Our target is a carboxymuconolactone decarboxylase from Gammaproteobacteria, with this sequence: MKLTDKLSKETIELMQRFNDDAVRRLNDDLYPIAPDLVEMLIDSIYGNIYQRGVLSIKERHIATLSALIAMGSSERQLSFQGLAAYKLGITKEEIQEILIQNAIFSGFTRAMNAAVVLDEVHKKYLQGKDNEA

We start from this 78-residue minibinder: MKEELLRLVDAFEKNKDPDIHFYFPQFIHMFFFWNPERDAILSQEDRDIFRNGEQNIDDEDTYRAAVRLAREKLKALQ

Here is the predicted structure of the unmutated complex.
């Protein structure tokens, strides 16, 4: 049984907007090991939290990025969620505003570290967008 | 849940694929921090170890300390 058989189409489509390869990797690499935990993780985030409606998907992802910057999240996490931000329609200018606000509330070091990562991610997004066009 | 997380802990120790490591903090959050009873048993030192592993996922010593702590806490559960 595949992970995609357990999830609604809406959940799968939302995950694919974030990263289509993540759906495949969760299904191939982690689901056979821990099916209940993988289902619970995906359903909690993409099947519930991001579909609650009071905040738009874009607004929720801005809140997510702000939390990750403040926590000092790894380059890998910031890269994943930053690329997803651009795919969800958050602009480079909006990312810059998030970073400026975080410099005040979370500290300049965490904001500067995130800025370096998110700038590199923006370049990757533009390159991938050009290839799709 | 406990048994599945133990299997994930084994996979996280053995597998050097960055995408596999990426999910470790999320499962720790889901198992320990999302459950009030399991969250309550964590000391501040435990929390610091997990947070350091999340923040420094490419530092093997810091990451392995978090993975080892997860195993120890799981084995201590009933």
């Amino acid at each position: 049984m595949k992970l995609t058989d357990k999830l609604s189409k809406e959940t799968i489509e939302l995950m694919q907007r974030f990263n289509d390869d993540a759906v495949r990797r969760l299904n191939d690499d982690l689901y056979p090991i821990a099916p209940d935990l993988v289902e619970m993780l995906i359903d909690s985030i993409y099947g519930n939290i991001y579909q609650r409606g009071v905040l738009s998907i874009k607004e929720r992802h801005i809140a997510t990025l702000s939390a990750l910057i403040a926590m000092g999240s790894s380059e890998r996490q910031l890269s994943f969620q930053g690329l997803a931000a651009y795919k969800l329609g958050i602009t480079k200018e909006e990312i810059q505003e998030i970073l400026i606000q975080n410099a005040i509330f979370s500290g300049f070091t965490r904001a500067m570290n995130a800025a370096v990562v998110l700038d590199e991610v923006h370049k990757k997004y533009l390159q991938g967008k050009d290839n799709e066009a | 849940m406990k048994e599945e997380l133990l299997r994930l802990v084994d996979a996280f120790e053995k597998n050097k694929d960055p995408d596999i490591h990426f999910y470790f903090p999320q499962f720790i959050h889901m198992f320990f921090f999302w459950n009030p009873e399991r969250d309550a048993i964590l000391s501040q030192e435990d929390r610091d170890i997990f947070r350091n592993g999340e923040q420094n996922i490419d530092d093997e010593d810091t990451y392995r300390a978090a993975v080892r702590l997860a195993r120890e806490k799981l084995k201590a559960l009933q």

The site is mostly helical. The target offers a hydrophobic surface that includes Leu26, Leu30, Ile33, Leu37, Met40, Leu41 and Phe80, along with the charged Arg25, Asp29, Asp36 and Arg76. The binder lays its first helix against target residues 33 to 37, presents several aromatic side chains from its second helix, and meets the two arginines with aspartates. Keep in mind that every structure and outcome here is computed, not measured.

## Round 1: Ala11→Tyr

We begin in the binder's first helix with Ala11→Tyr, and the predicted effect on affinity is beneficial. The alanine only grazes the target's Ile33, whereas tyrosine rests against both Ile33 and Leu30. The ring probably covers hydrophobic surface that a methyl group cannot reach. This design becomes the baseline, the best so far, on which we build and against which we compare.

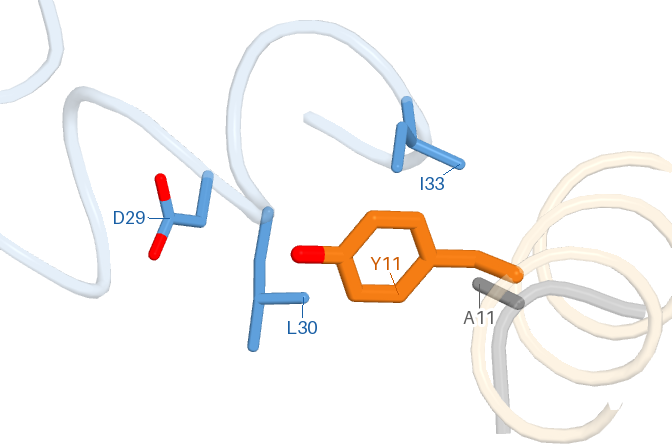
Ala11→Tyr, with the old side chain in gray, the new one in orange, and target residues Asp29, Leu30 and Ile33 in blue. Only one of the repeated predictions is pictured each time, with dashes for its possible hydrogen bonds; the discussion ignores those that don't recur across predictions.

## Round 2: Glu4→Lys

With Glu4→Lys installed in the same helix, we expect a far inferior binder. Glutamate lies along target residues Ala34 to Leu37 and hydrogen-bonds to the backbone of Asp36 and Leu37. The lysine cannot be placed reliably, so we have no new contacts to read. A target helix begins here, and its exposed backbone amides may welcome a negative charge and resist a positive one, even with Asp36 nearby. We keep Glu4.

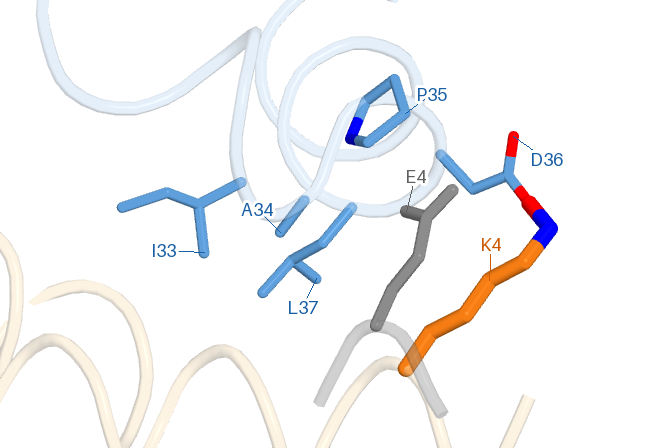
Glu4→Lys beside the target's stretch from Ile33 to Leu37.

## Round 3: Asp58→Arg

Asp58→Arg, in a binder loop, is predicted to lower affinity sharply. The aspartate forms a salt bridge with the target's Arg76, and the mutation replaces that pairing with two neighboring positive charges. The binder's Ile57 also comes away from Arg76, and its Phe12 from target Leu30. Turning attraction into repulsion is the likely cost, and Asp58 stays.

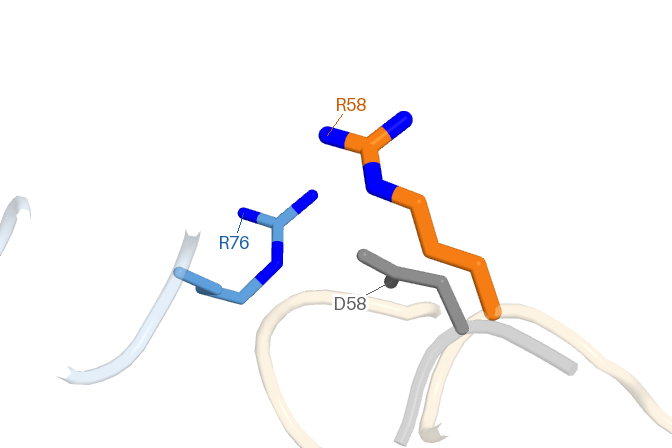
Asp58→Arg with the target's Arg76.

## Round 4: Met30→Trp

Now to the second helix, where the binder bearing Met30→Trp is modelled to stick far worse than the baseline. Both side chains touch the target's Leu37, Met40 and Leu41, but with tryptophan here, the binder's Trp34 loses its contact with target Ser44. Perhaps the rigid indole is too bulky to settle in without disturbing the next helical turn. We set it aside.

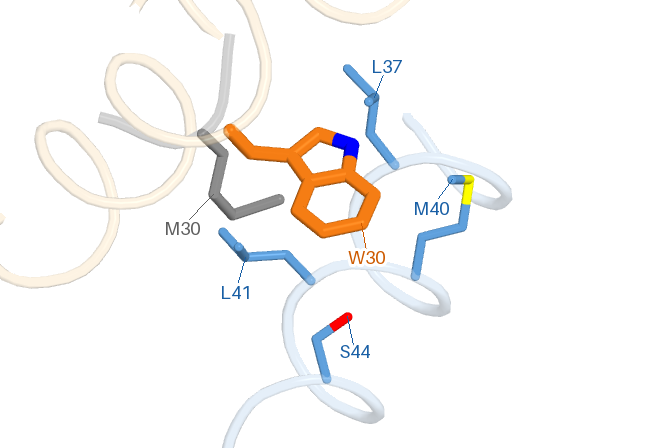
Met30→Trp among target residues Leu37, Met40, Leu41 and Ser44.

## Round 5: Glu4→Asp

For the binder carrying Glu4→Asp, predicted association is about on par with the baseline. The shorter acid still touches the target's Leu37 but gives up the backbone hydrogen bonds. Elsewhere, binder Asp19 gains a salt bridge to target Arg25, while binder Pro18 and Ile20 lose some packing. Set beside the lysine result, this suggests that charge matters more here than those particular hydrogen bonds. The baseline is unchanged.

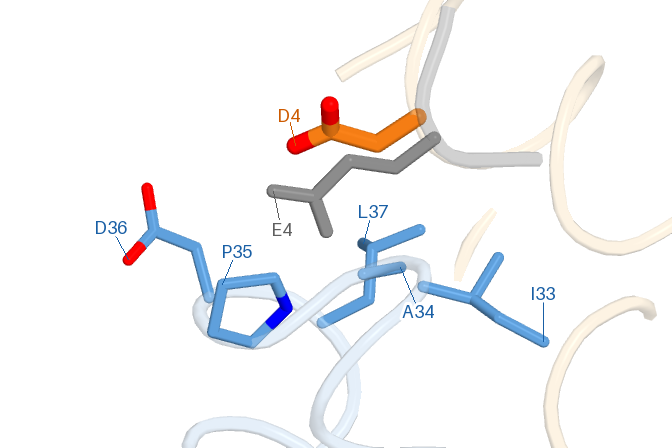
Glu4→Asp alongside target residues Ile33 through Leu37.

## Round 6: Trp34→Leu

Next is Trp34→Leu, in the second helix, and its computed effect on affinity is detrimental. Tryptophan leans on the target's Ser44, while leucine finds no lasting partner. Being hydrophobic is apparently not enough at this position, where the side chain also seems to need reach. We keep the tryptophan.

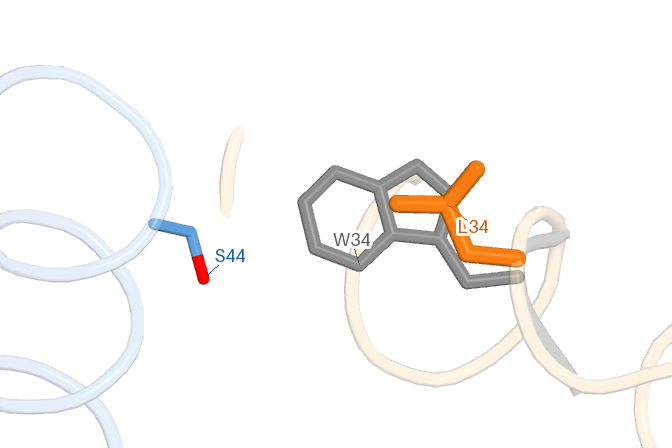
Trp34→Leu with the target's Ser44.

## Round 7: Tyr23→Trp

With Tyr23→Trp in the second helix, the prediction is a superior binder. Tyrosine sits against the target's Leu26 and Leu30. Tryptophan keeps both and, in this structure, extends to Leu41, Ile42 and Phe80. The larger ring system plausibly fills this nonpolar region more completely. Trp23 joins Tyr11 in the new baseline.

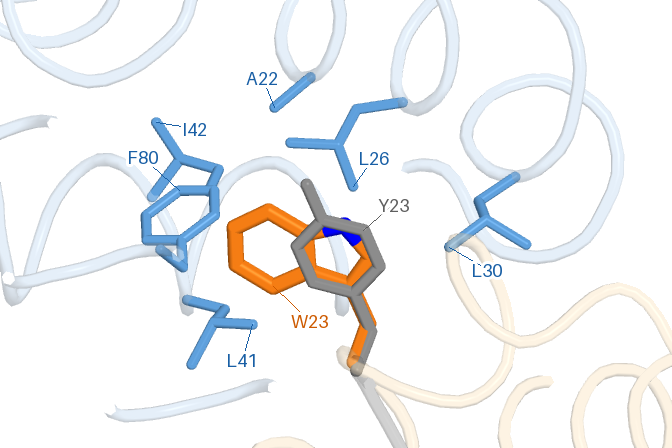
Tyr23→Trp among target residues Ala22, Leu26, Leu30, Leu41, Ile42 and Phe80.

## Round 8: Met30→His

Met30→His comes out as strongly affinity-lowering in the prediction. Histidine retains the target's Met40 and Leu41 and even adds a hydrogen bond to Ser44, but it lets go of Leu37, and binder Trp23 loses target Ile42. A hydrogen bond may not repay the cost of putting a polar ring against hydrophobic neighbors. Methionine stays.

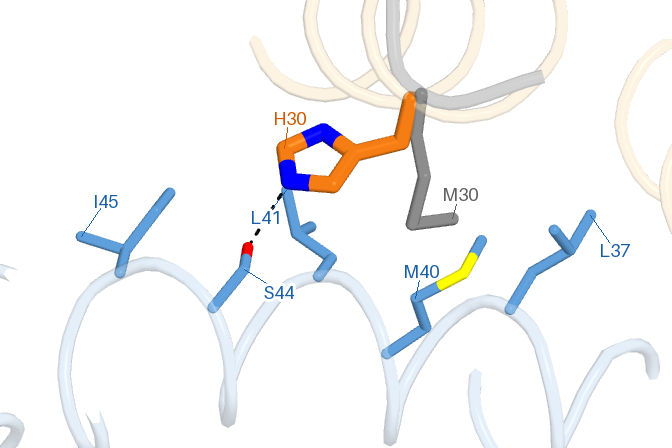
Met30→His with target residues Leu37, Met40, Leu41, Ser44 and Ile45.

## Round 9: Asp19→Pro

The binder bearing Asp19→Pro, near the start of the second helix, is expected to hold the target far less well than the baseline. Asp19, which paired with the target's Arg25 in the starting design, bridges to Arg76 in the current one. Proline merely brushes target Phe80. Binder Trp23 also loses target Leu30 and Ile42, though binder Leu8 and Trp34 gain contacts. The missing charge probably hurts, and proline's constrained backbone may add to the damage. We retain Asp19.

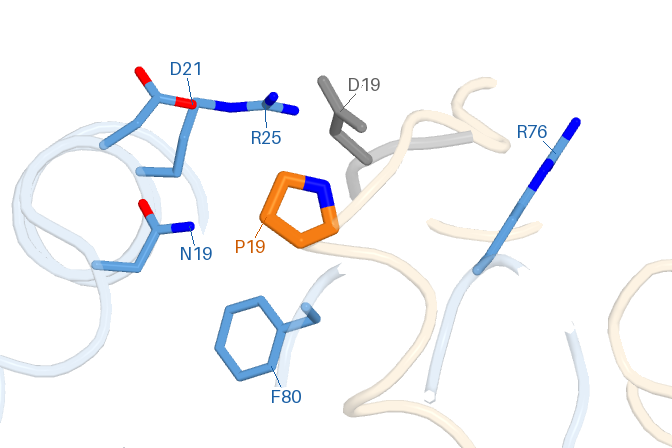
Asp19→Pro with target residues including Arg25, Arg76 and Phe80.

## Round 10: Tyr11→Lys

For Tyr11→Lys, computed association is heavily disfavored relative to the baseline. Lysine still reaches the target's Ile33 but no longer covers Leu30, and binder Glu4 and Trp23 shed some packing as well. This fits our reading of the first round: the patch seems to want a broad, largely nonpolar face, which a slender charged chain cannot supply. Tyr11 remains.

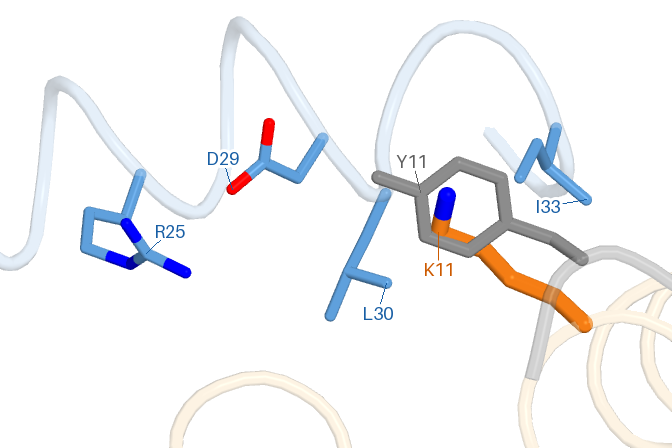
Tyr11→Lys near target residues Arg25, Asp29, Leu30 and Ile33.

## Round 11: Asp19→Ile

We try Asp19→Ile, and the expected effect on affinity is detrimental. Isoleucine settles against the target's Ala22 and Arg25, but the salt bridge to Arg76 is gone. The penalty is smaller than with proline, yet both replacements remove the acid and both fall short, which points to the value of a negative charge near these arginines. We stay with aspartate.

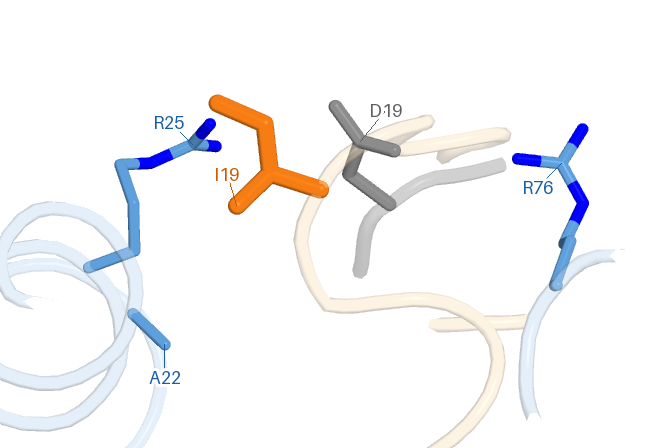
Asp19→Ile with target residues Ala22, Arg25 and Arg76.

## Round 12: Met30→Phe

With Met30→Phe in place, the binder is predicted to be inferior. Phenylalanine meets the same target residues as methionine, Leu37, Met40 and Leu41, but binder Glu4 loses its packing against Leu37 and binder Trp23 comes off Leu41. As with tryptophan, a ring here seems to fit at the expense of other contacts, so we do not carry it forward.

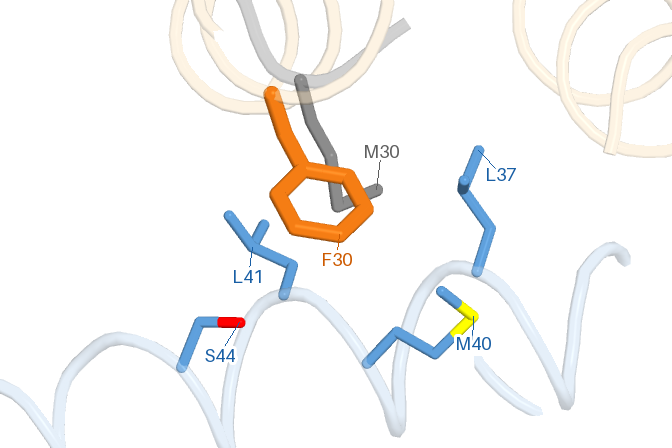
Met30→Phe beside the target's Leu37, Met40, Leu41 and Ser44.

## Round 13: Phe22→Ile

Phe22→Ile, in the second helix, is modelled as roughly affinity-preserving. Isoleucine holds on to the target's Arg76 and Phe80 and drops Gln77. Meanwhile binder Leu8, Gln26 and Trp34 pick up contacts, and Trp23 loses target Ile42. An aromatic ring looks dispensable here, although the shifts elsewhere may be compensating. With no clear gain, we keep Phe22.

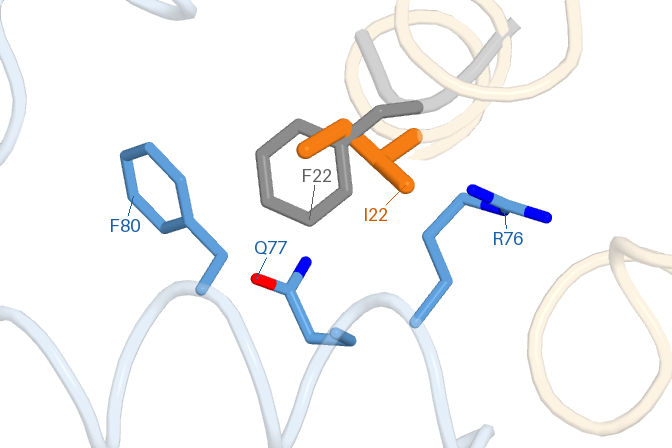
Phe22→Ile with the target's Arg76, Gln77 and Phe80.

## Round 14: Leu8→Ile

Back in the first helix, the binder bearing Leu8→Ile is predicted to stick less well than the baseline. Leucine touches the target's Ile33 and Ala34, and isoleucine adds Leu30. Binder Tyr11 even gains hydrogen bonds to target Arg25 and Asp29. However, binder Phe22 loses target Arg76, and Trp23 loses target Leu30 and Ile42. Branching next to the backbone may shift how the binder sits. Leu8 stays.

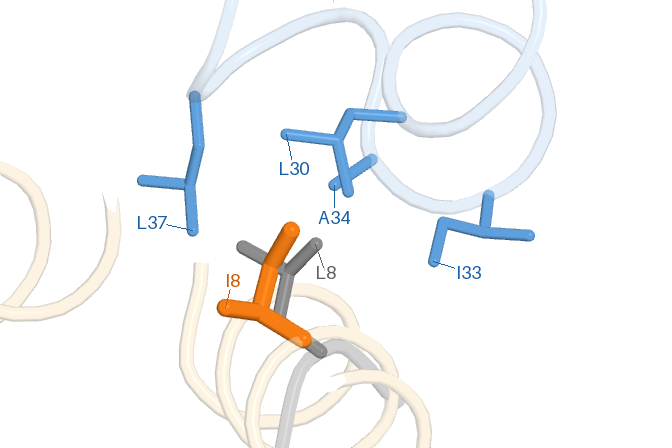
Leu8→Ile among target residues Leu30, Ile33, Ala34 and Leu37.

## Round 15: Leu8→Met

For the binder carrying Leu8→Met, modelled association is disfavored. Methionine keeps the target's Ile33 and Ala34 and adds Leu30 and Leu37, with nothing lost elsewhere. The contacts do not explain this result. Notice that both replacements at this position touch more of the target and still fare worse, so we keep leucine.

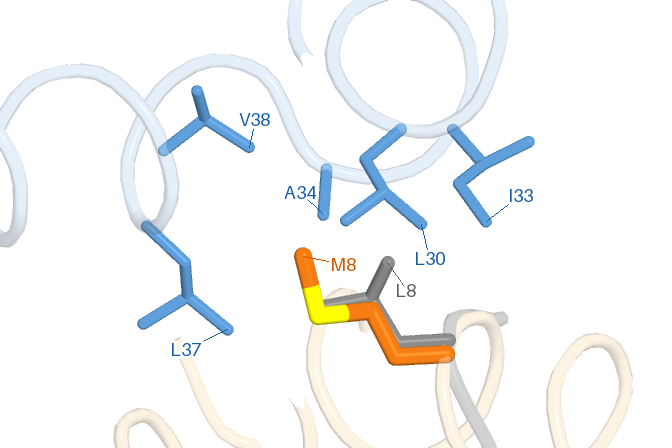
Leu8→Met with target residues Leu30, Ile33, Ala34, Leu37 and Val38.

## Round 16: Met30→Ala

From Met30→Ala, essentially no effect on affinity is expected. Alanine touches only the target's Leu41, giving up Leu37 and Met40, while binder Met1 gains a contact with target Asp36. So methionine's extra packing appears to contribute little, and the rings we tried probably suffer from what they introduce. The baseline keeps Met30.

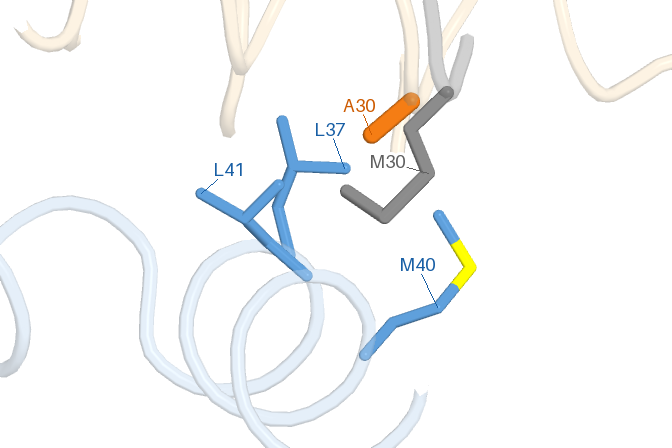
Met30→Ala beside target residues Leu37, Met40 and Leu41.

## Round 17: Met30→Asp

Met30→Asp is computed to weaken binding greatly. Aspartate contacts only the target's Met40, losing Leu37 and Leu41, and new packing by binder Leu8, Ile20 and Gln26 does not rescue it. Since alanine is tolerated, small size is an unlikely cause. More probably, a carboxylate pays to shed water against this hydrophobic surface and finds no positive partner. We discard it.

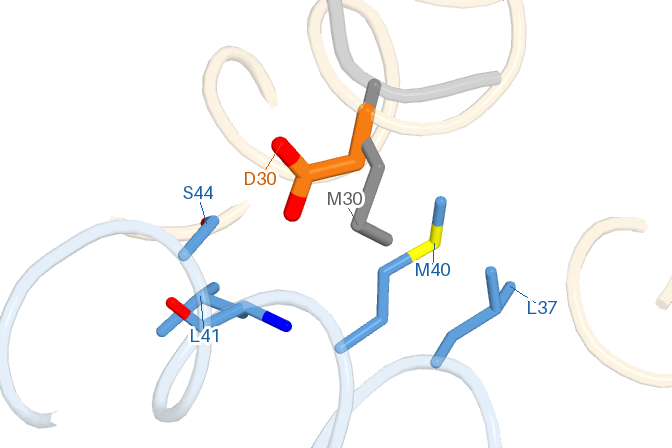
Met30→Asp with the target's Leu37, Met40, Leu41 and Ser44.

## Round 18: Asp17→Leu

The binder bearing Asp17→Leu, in the loop before the second helix, is expected to grip the target less well than the baseline. Aspartate forms a salt bridge with the target's Arg25, whereas leucine makes no consistent contact. Binder Asp19 now pairs with Arg25, but Trp23 loses target Leu30 and Ile42. One acid apparently cannot do the work of both, and Asp17 stays.

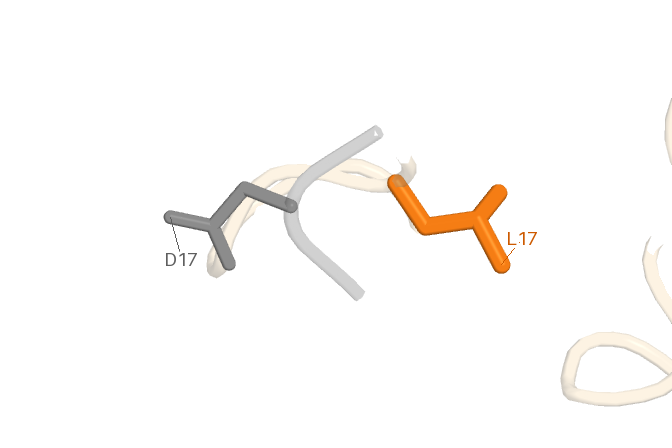
Asp17→Leu, with the old binder laid onto the new pose and no target residue close enough to be drawn.

## Round 19: Gln26→Phe

For the binder carrying Gln26→Phe, in the second helix, predicted association is favored over the baseline. Glutamine rests on the target's Leu41, and phenylalanine spans both Leu41 and Ile45. A nonpolar ring likely suits these aliphatic partners better than an amide does. Binder Ile20 loses target Leu30 and Trp23 loses target Ile42, so neither contact seems essential. We adopt Phe26.

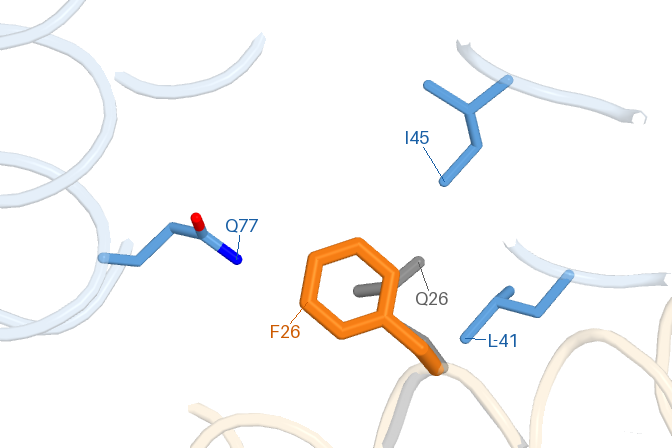
Gln26→Phe with target residues Leu41, Ile45 and Gln77.

## What this target wants

The best design combines Ala11→Tyr, Tyr23→Trp and Gln26→Phe. Its interface is modelled with confidence, and it is predicted to bind far better than the starting design.

Here is its sequence: MKEELLRLVDYFEKNKDPDIHFWFPFFIHMFFFWNPERDAILSQEDRDIFRNGEQNIDDEDTYRAAVRLAREKLKALQ

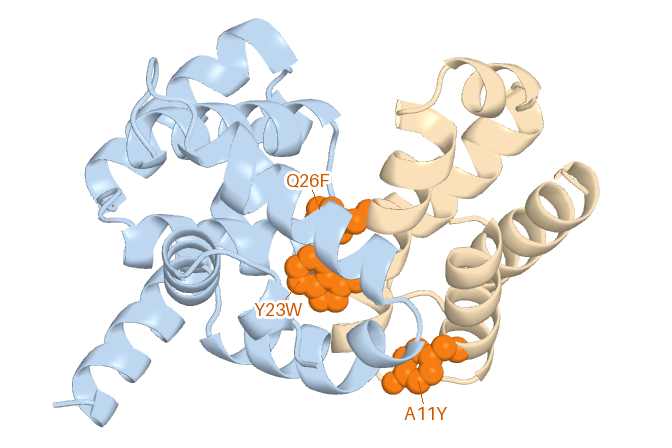
The whole final complex, with the target in pale blue, the binder in pale orange, and the side chains that differ from the start as orange spheres.

So what do the predictions favor? First, they favor large aromatic side chains in particular places: binder Tyr11 over target Leu30 and Ile33, Trp23 against target Leu26, Leu30 and Phe80, and Phe26 across target Leu41 and Ile45. Binder Phe27 shares this surface, though we never vary it. Tryptophan is preferred to leucine at binder position 34, leucine to isoleucine or methionine at position 8, and position 22 accepts phenylalanine or isoleucine.

Second, they favor acids around that hydrophobic center: binder Asp17 for the target's Arg25, Asp19 and Asp58 for its Arg76, and glutamate or aspartate at position 4, facing the start of a target helix.

Finally, they argue against removing those salt bridges, and against a positive charge at binder positions 4, 11 and 58. At position 30 they favor a modest nonpolar side chain, methionine or alanine, and advise against rings or a negative charge.